# Reviewing a minibinder against a Litoribrevibacter DUF1330 domain-containing protein

Target sequence: MAYEIHVGVRVEDEAGYQAYREGMYPILQKYQGDFVFDLSVDKLLKSPLEEAVNRVFIIRFCDQAKKEAFFSDPEYLAVRQQYFEPSVGYSAMLRAYDVESGIEG

Starting minibinder, 86 residues: DELRERFRRQFGLFGDSEEFEEFMDAMIDIYEEMKRKGPKSKEEFRREFREEYERKYRERFGGFDDLYIFVMHFLMRNYFRELERQ

This is the structural model for those sequences.
């Protein structure tokens, strides 16, 4: 059963964030993950978050085990530490769930 | 305990187990220790938070590596908001 993670972030350093995306994407693919949506957000109209976000994306893995492996991969963690952490001032996991087509919780 | 309630509200969709509660307590333990050490930059916060997490908790709570960055950012924001009020 596929697994999706909805993430919102506030990117503060666009160049650093682009470096993060370039570094992480091959690693994401190694674990059969990919972006389903990748959105630049101009204005937040309704949100339960304590901070504004300007980027929202959904990453899909074929299962939770692949998601867990990706997020614990030392190469990914190094990329996240070097590029994501300094470039992003706020991040939130908005939703995460198993995906079966046609049913919403 | 307002912090714990906000933490649960933000992250409870991803787990509400005893293990999640222990993870939350561990992350808040690091946060409280950092508050006692006085003002620091965002870079210092990120580095010191990671060092303490890896030293004290990661072996036990590494199953939450996917939440780590979101939790660290949540706590970092709270830290600097509190500093701005002083």
């Amino acid at each position: 059963m596929a697994y999706e993670i909805h993430v919102g972030v506030r990117v503060e350093d666009e160049a650093g964030y682009q470096a993060y995306r370039e570094g992480m994407y091959p690693i994401l693919q190694k674990y059969q993950g990919d972006f389903v949506f990748d959105l630049s957000v101009d204005k937040l109209l309704k949100s339960p978050l304590e901070e504004a976000v300007n980027r929202v994306f959904i990453i899909r893995f074929c299962d939770q085990a692949k998601k867990e492996a990706f997020f614990s991969d030392p190469e990914y963690l190094a990329v996240r530490q070097q590029y994501f952490e300094p470039s992003v001032g706020y991040s939130a996991m908005l939703r995460a769930y198993d995906v079966e087509s046609g049913i919403e919780g | 305990d307002e912090l714990r309630e906000r933490f649960r509200r933000q992250f409870g969709l991803f787990g509400d187990s005893e293990e999640f509660e222990e993870f939350m307590d561990a992350m808040i333990d690091i946060y409280e220790e950092m508050k006692r050490k006085g003002p620091k930059s965002k870079e210092e916060f990120r580095r010191e938070f990671r060092e303490e997490y890896e030293r004290k908790y990661r072996e036990r709570f590494g199953g939450f590596d996917d939440l780590y960055i979101f939790v660290m950012h949540f706590l970092m924001r709270n830290y600097f908001r509190e500093l701005e009020r002083q």

The site on this DUF1330 protein has a strand running from G89 to A96, a helical flank that includes K67, F71, S72, R80, F84 and E85, and an acidic loop carrying E50 and E51. The binder lays helix 4 across the site, with further contacts from helices 1 and 3. All structures and outcomes here are computed, not measured by experiment.

Each step makes replacements in the binder that is the running best, beginning with the starting design.

## Step 1: I69→M, M76→R and N78→H

On helix 4, I69 rests against target R80, F84 and E85, while M76 and N78 have no steady partner. With these replacements in place, predicted binding is weaker than for the running best, and they are dropped. The variant cannot be placed reliably, so its contacts offer no explanation.

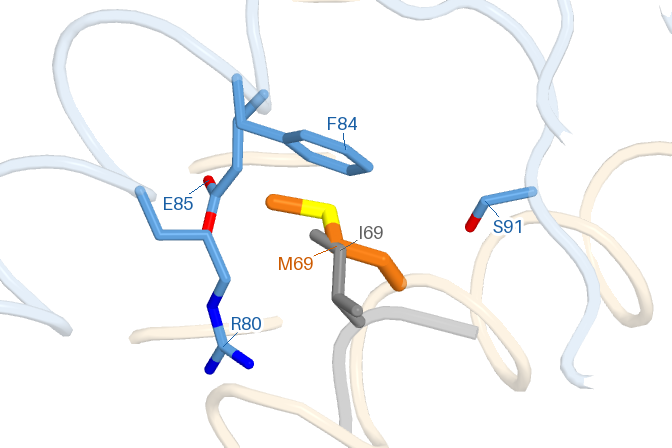
I69→M with the variant laid onto the earlier pose, showing the old side chain in gray, the new in orange, and target R80, F84, E85 and S91 in blue. These views use one predicted model apiece and draw its polar contacts as dashes; only those that persist from model to model count as bonds in the text.

## Step 2: R46→F, R58→E and F74→K

R46 on helix 3 lies against target E85 and P86. Loop residue R58 grazes target S72 and L77, and F74 on helix 4 grazes target E50. The outcome is a predicted loss of binding, and nothing is kept. No dependable pose emerges. Removing a positive charge beside target E85 may contribute, though that change is not isolated.

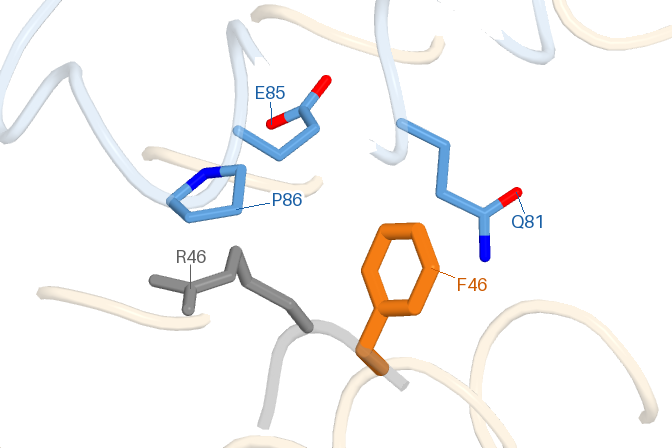
R46→F beside target Q81, E85 and P86.

## Step 3: K42→R, R46→E and D65→N

On helix 3, K42 just reaches target E12 and R46 meets target E85 and P86. On helix 4, D65 makes a backbone hydrogen bond to target R80. Modelled binding is essentially unaffected, so the running best stands.

The pose shifts. N65 hydrogen-bonds to target K67, S72 and the E68 backbone, E46 only brushes target Q81, and binder R50 loses its salt bridge to target E85. Gains and losses plausibly cancel.

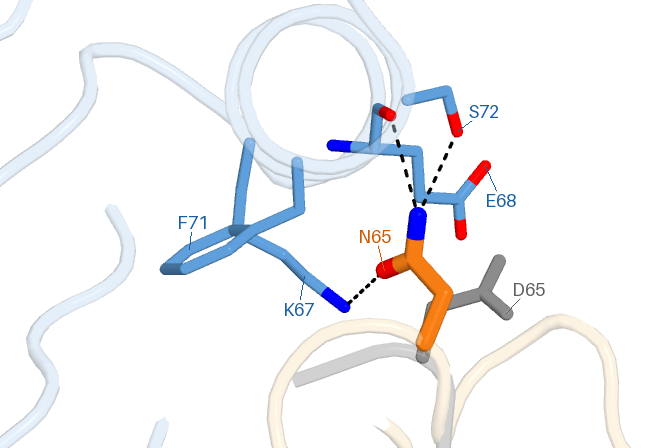
D65→N with the old binder laid onto the new pose, near target K67, E68, F71 and S72.

## Step 4: R6→Y

R6 on helix 1 forms a salt bridge with target E50. The variant's predicted binding underperforms the running best, and R6 stays. The pose is uncertain, but a likely cost is that neutral tyrosine cannot offset the acidic loop's charge.

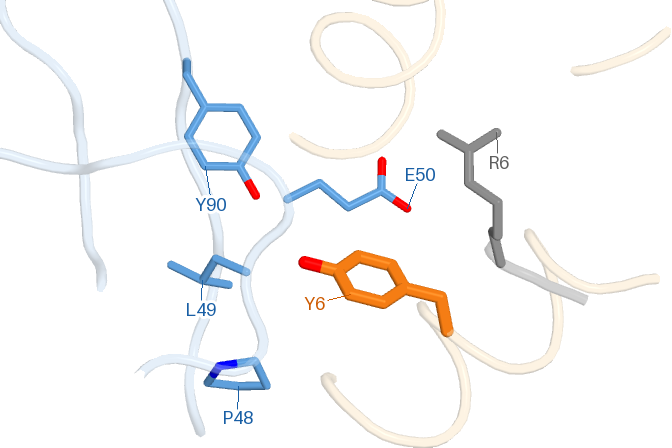
R6→Y with the variant laid onto the earlier pose, near target L49, E50 and Y90.

## Step 5: R6→K, Y68→F and R77→W

R6 pairs with target E50. On helix 4, Y68 skims target R80 and E85, and R77 forms a salt bridge with target E51. With these replacements in place, computed binding is about the same, and they are not adopted.

K6 hardly reaches target E50, but binder R81 takes over that salt bridge, while W77 lies against target E51. The loop seems able to accept different partners.

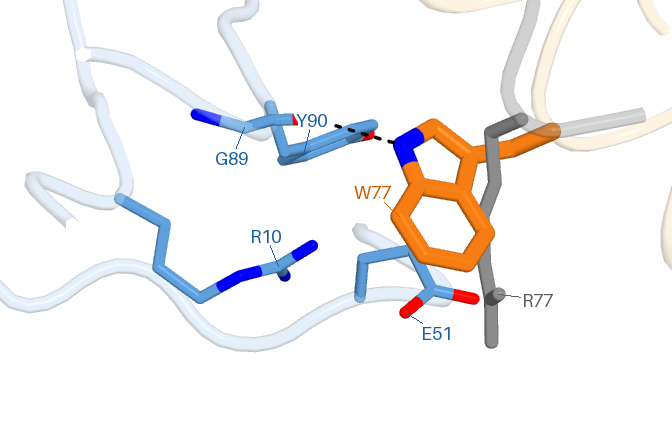
R77→W among target R10, E51, G89 and Y90.

## Step 6: R46→F, R50→K and F70→V

R46 contacts target E85 and P86, and its helix 3 neighbour R50 pairs with that same glutamate. F70 on helix 4 covers target V7, S91, A92 and M93. The outcome is a large predicted loss of binding, and the set is discarded. There is no trustworthy pose. Poorer packing on the strand and weaker pairing with target E85 could both contribute.

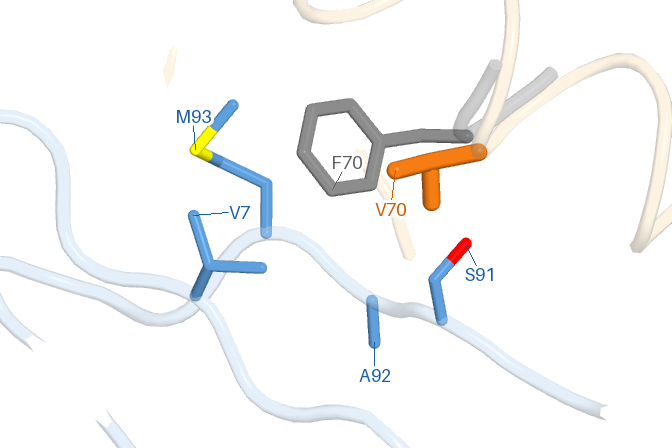
F70→V against target V7, S91, A92 and M93.

## Step 7: K42→R, M76→R and R77→Y

K42 lightly touches target E12, M76 has no consistent contact, and R77 pairs with target E51. Predicted binding is enhanced, and this variant becomes the running best.

R42 and R76 both hydrogen-bond to the backbone of target G89, although R42 sits near the like-charged target R10. Y77 lies against target E50 and E51, and binder R46 gains a salt bridge to target E85. Arginine's long reach and hydrogen-bond donors may suit the exposed backbone, but the credit cannot be divided among the replacements.

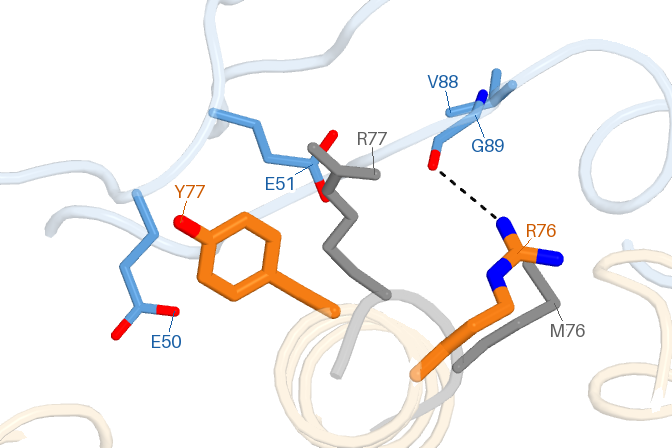
R77→Y and M76→R near target E50, E51, V88 and G89.

## Step 8: F14→L, F70→P and H73→S

F14 on helix 1 covers target M93, R95 and A96, and F70 covers target V7 and S91 to M93. H73 on helix 4 rests on target Y90 and hydrogen-bonds to target S91. The variant's modelled binding falls far short of the running best, and it is set aside. No reliable pose is found. Shrinking all these strand-facing side chains together probably removes too much contact.

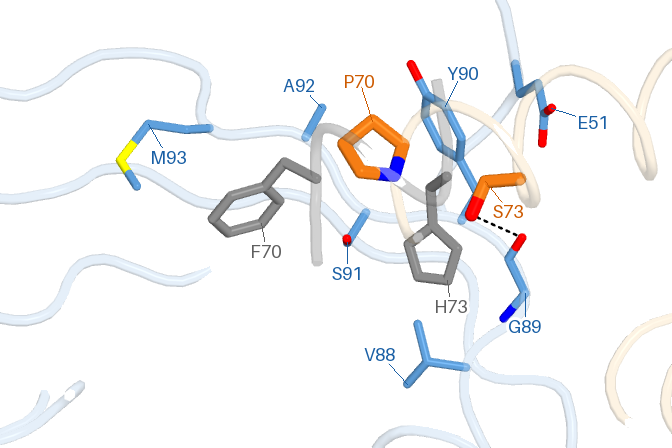
H73→S and F70→P beside target E51 and V88 through M93.

## Step 9: D66→L, H73→V and Y77→H

D66 on helix 4 pairs with target K67 and touches target F71. H73 hydrogen-bonds to target S91, and Y77 leans on the acidic loop. With these replacements in place, predicted binding is far weaker, and none is retained. The pose is unresolved, but leucine cannot form the salt bridge and valine's side chain cannot hydrogen-bond, so lost polar pairing is a plausible cause.

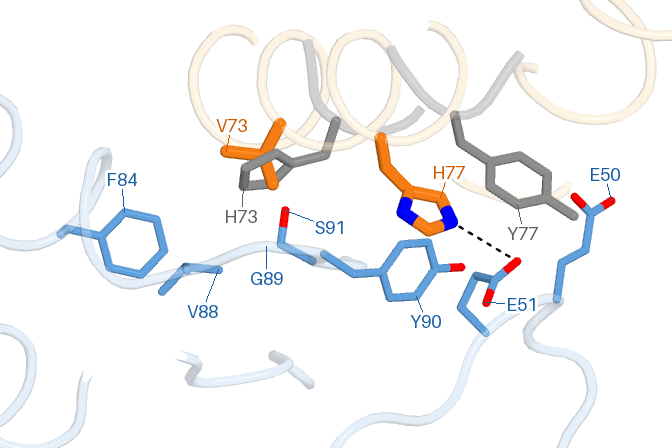
H73→V and Y77→H near target E50, E51, Y90 and S91.

## Step 10: R46→Q

R46 lies along target E85 and forms a salt bridge with it. The outcome is a loss of computed binding, so arginine stays. Q46 scarcely reaches the glutamate. Glutamine is polar but shorter and neutral, which suggests that charge and reach matter in this pose.

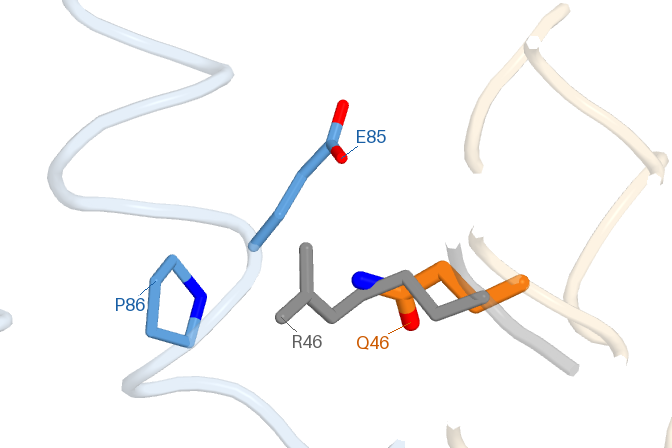
R46→Q beside target E85 and P86.

## Step 11: I69→M

Here I69, which sits against target F84 and E85, is replaced alone. Predicted binding is enhanced, and M69 is carried forward.

Methionine keeps those contacts and also reaches target R80, probably because its unbranched chain extends further and bends more freely. Both M69 and R76 from step 1 now belong to the running best, so that earlier loss may reflect N78→H or the different surrounding sequence.

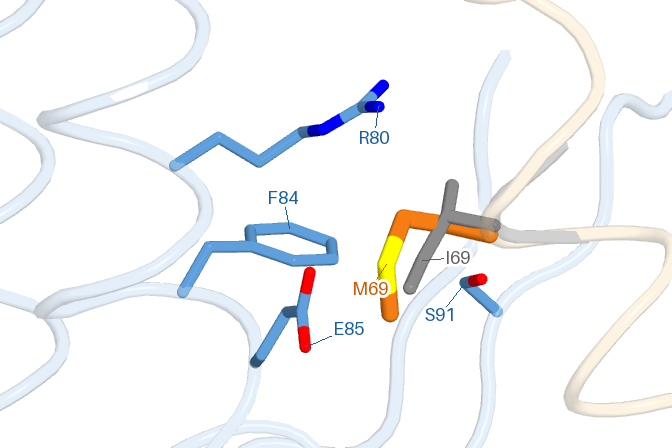
I69→M among target R80, F84, E85 and S91.

## Step 12: D65→N

D65 now touches target L77 and retains its backbone hydrogen bond to target R80. The variant's modelled binding outperforms the running best, which it replaces. N65 preserves these contacts, settles against target F71 and hydrogen-bonds to its backbone. The likely reason is that an amide can donate a hydrogen bond to a carbonyl, which a charged aspartate cannot.

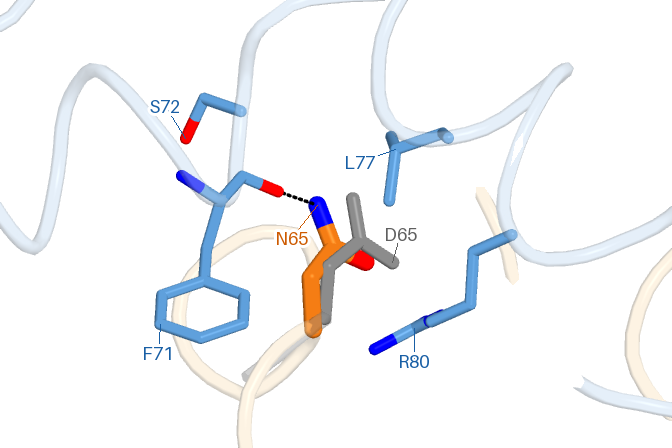
D65→N among target F71, S72, L77 and R80.

## Step 13: E54→D

E54 on helix 3 makes only glancing contact with target Q81. With aspartate in place, predicted binding is about the same, and E54 stays. D54 is just as peripheral, so shortening the side chain appears to matter little.

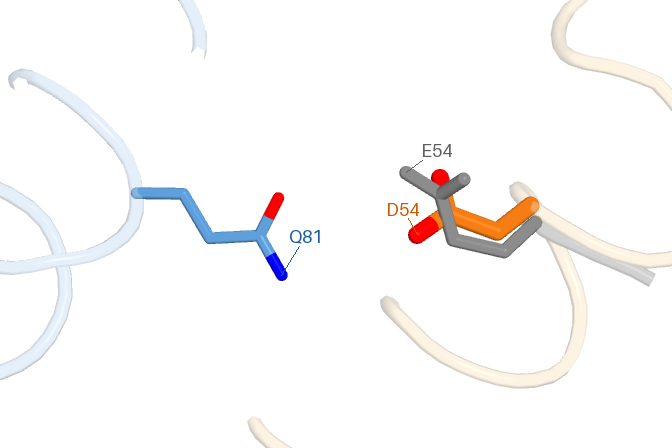
E54→D near target Q81.

## Step 14: Q10→R, G62→P and F70→P

Q10 on helix 1 grazes target E50, loop residue G62 grazes target S72, and F70 covers target V7 and S91 to M93. The outcome is a predicted gain in binding, and all three are kept.

Binder R10 takes over the salt bridge to target E50 from R6, and P62 makes a backbone hydrogen bond to target S72. P70 touches only target S91 and A92, while binder F14 extends onto target L94. Proline usually strains a helix, and P70 may be helpful or merely tolerated. Either way, this combination does not need an aromatic ring at 70, which cautions against blaming that position alone for steps 6 and 8.

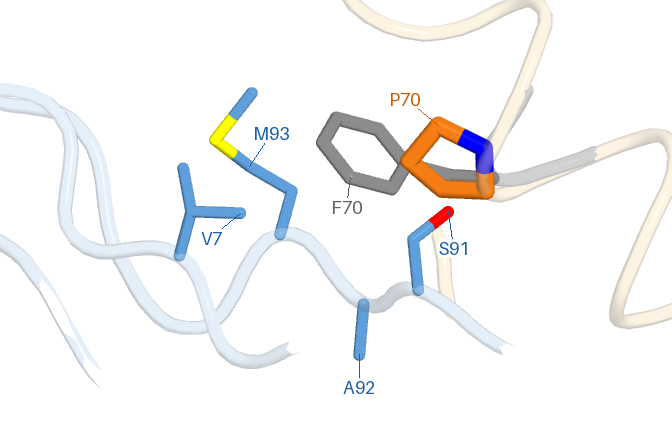
F70→P against target V7, S91, A92 and M93.

## Step 15: R10→L

Here the replacement falls on binder R10, the salt-bridge partner of target E50. Computed binding is diminished, and R10 is retained. L10 finds no lasting contact, and binder F14 loses its hold on target L94. Binder R6 pairs with target E50 again, apparently without making up the difference.

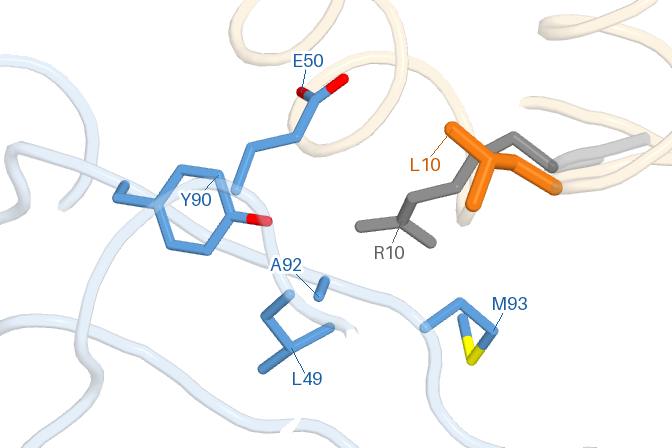
Binder R10→L near target L49, E50, Y90 and M93.

## Step 16: R46→E

R46 still pairs with target E85. The variant's predicted binding underperforms the running best, and it is dropped. E46 puts a negative charge beside that glutamate, and a new salt bridge from binder R76 to target E51 does not appear to compensate. The same replacement was tolerated in step 3, perhaps because other changes and a shifted pose came with it.

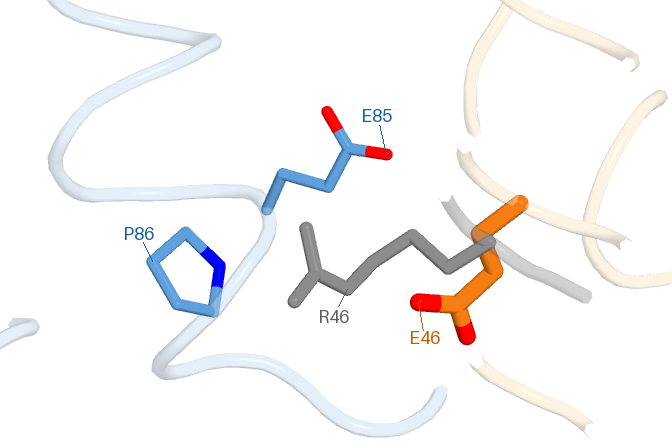
R46→E beside target E85 and P86.

## Step 17: L13→Y

L13 on helix 1 rests against target R95. With tyrosine in place, modelled binding is about the same, so L13 stays. Y13 also reaches target A96 and hydrogen-bonds to its backbone. The contacts do not explain why this brings no benefit.

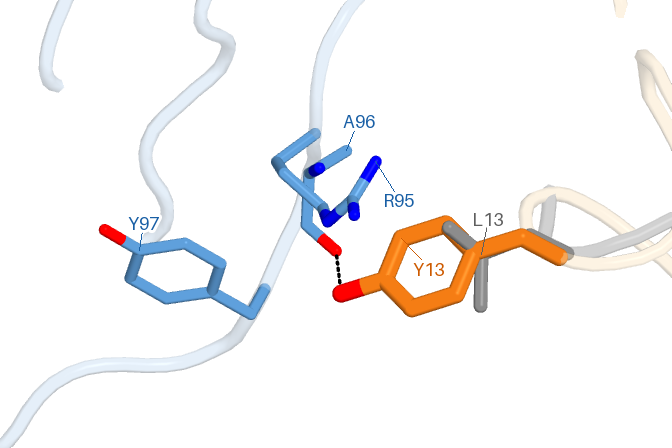
L13→Y along target R95, A96 and Y97.

## Step 18: R50→W

R50 touches target Q81 and pairs with target E85, but lies near the positive target R80. The outcome is no real change in predicted binding, and R50 stays. W50 lies against target L77 and Q81, while binder N65 loses hydrogen bonds to target F71 and R80. Added packing and relief from repulsion may balance the lost polar contacts.

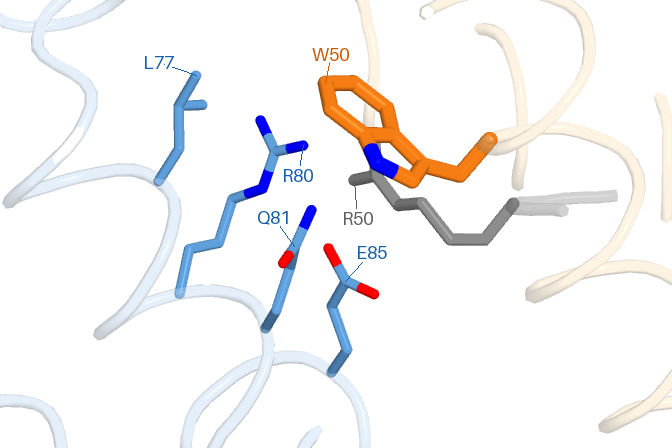
R50→W among target L77, R80, Q81 and E85.

## The resulting design

The overall best is the design from step 14: DELRERFRRRFGLFGDSEEFEEFMDAMIDIYEEMKRKGPKSREEFRREFREEYERKYRERFPGFNDLYMPVMHFLRYNYFRELERQ

It carries Q10→R, K42→R, G62→P, D65→N, I69→M, F70→P, M76→R and R77→Y. Its predicted binding is far better than that of the starting design, and its interface is modelled with confidence.

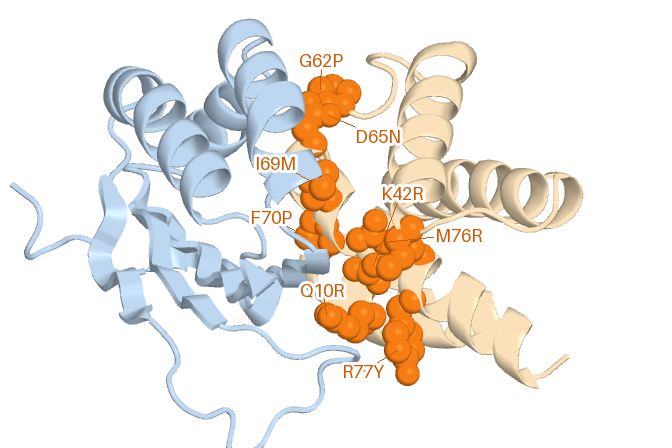
The whole complex, with the target pale blue, the binder pale orange and side chains that differ from the start as orange spheres.

## What this target wants from a binder

The predictions favor long, positive side chains facing the target's glutamates: arginine at binder position 10 for target E50, and at 46 for target E85. On the helical flank they favor a flexible hydrophobic methionine at 69, against target R80, F84 and E85, and a hydrogen-bond donor, asparagine, at 65 for the backbone of target F71. Single replacements support each of these choices.

The evidence elsewhere comes from grouped changes and is less certain. The favored design covers the target strand with aromatic F14, hydrogen-bonds to target S91 through H73, and pairs acidic D66 with target K67. It also offers R42 and R76 to the backbone of target G89 and lays Y77 on the acidic loop. Prolines at 62 and 70 are supported only together and alongside Q10→R.

The predictions argue against removing the charge at binder position 10, neutralizing or reversing it at 46, and stripping H73 together with other strand contacts or polar pairs. Replacements at 13, 50 and 54 bring no predicted gain, even where they add contacts.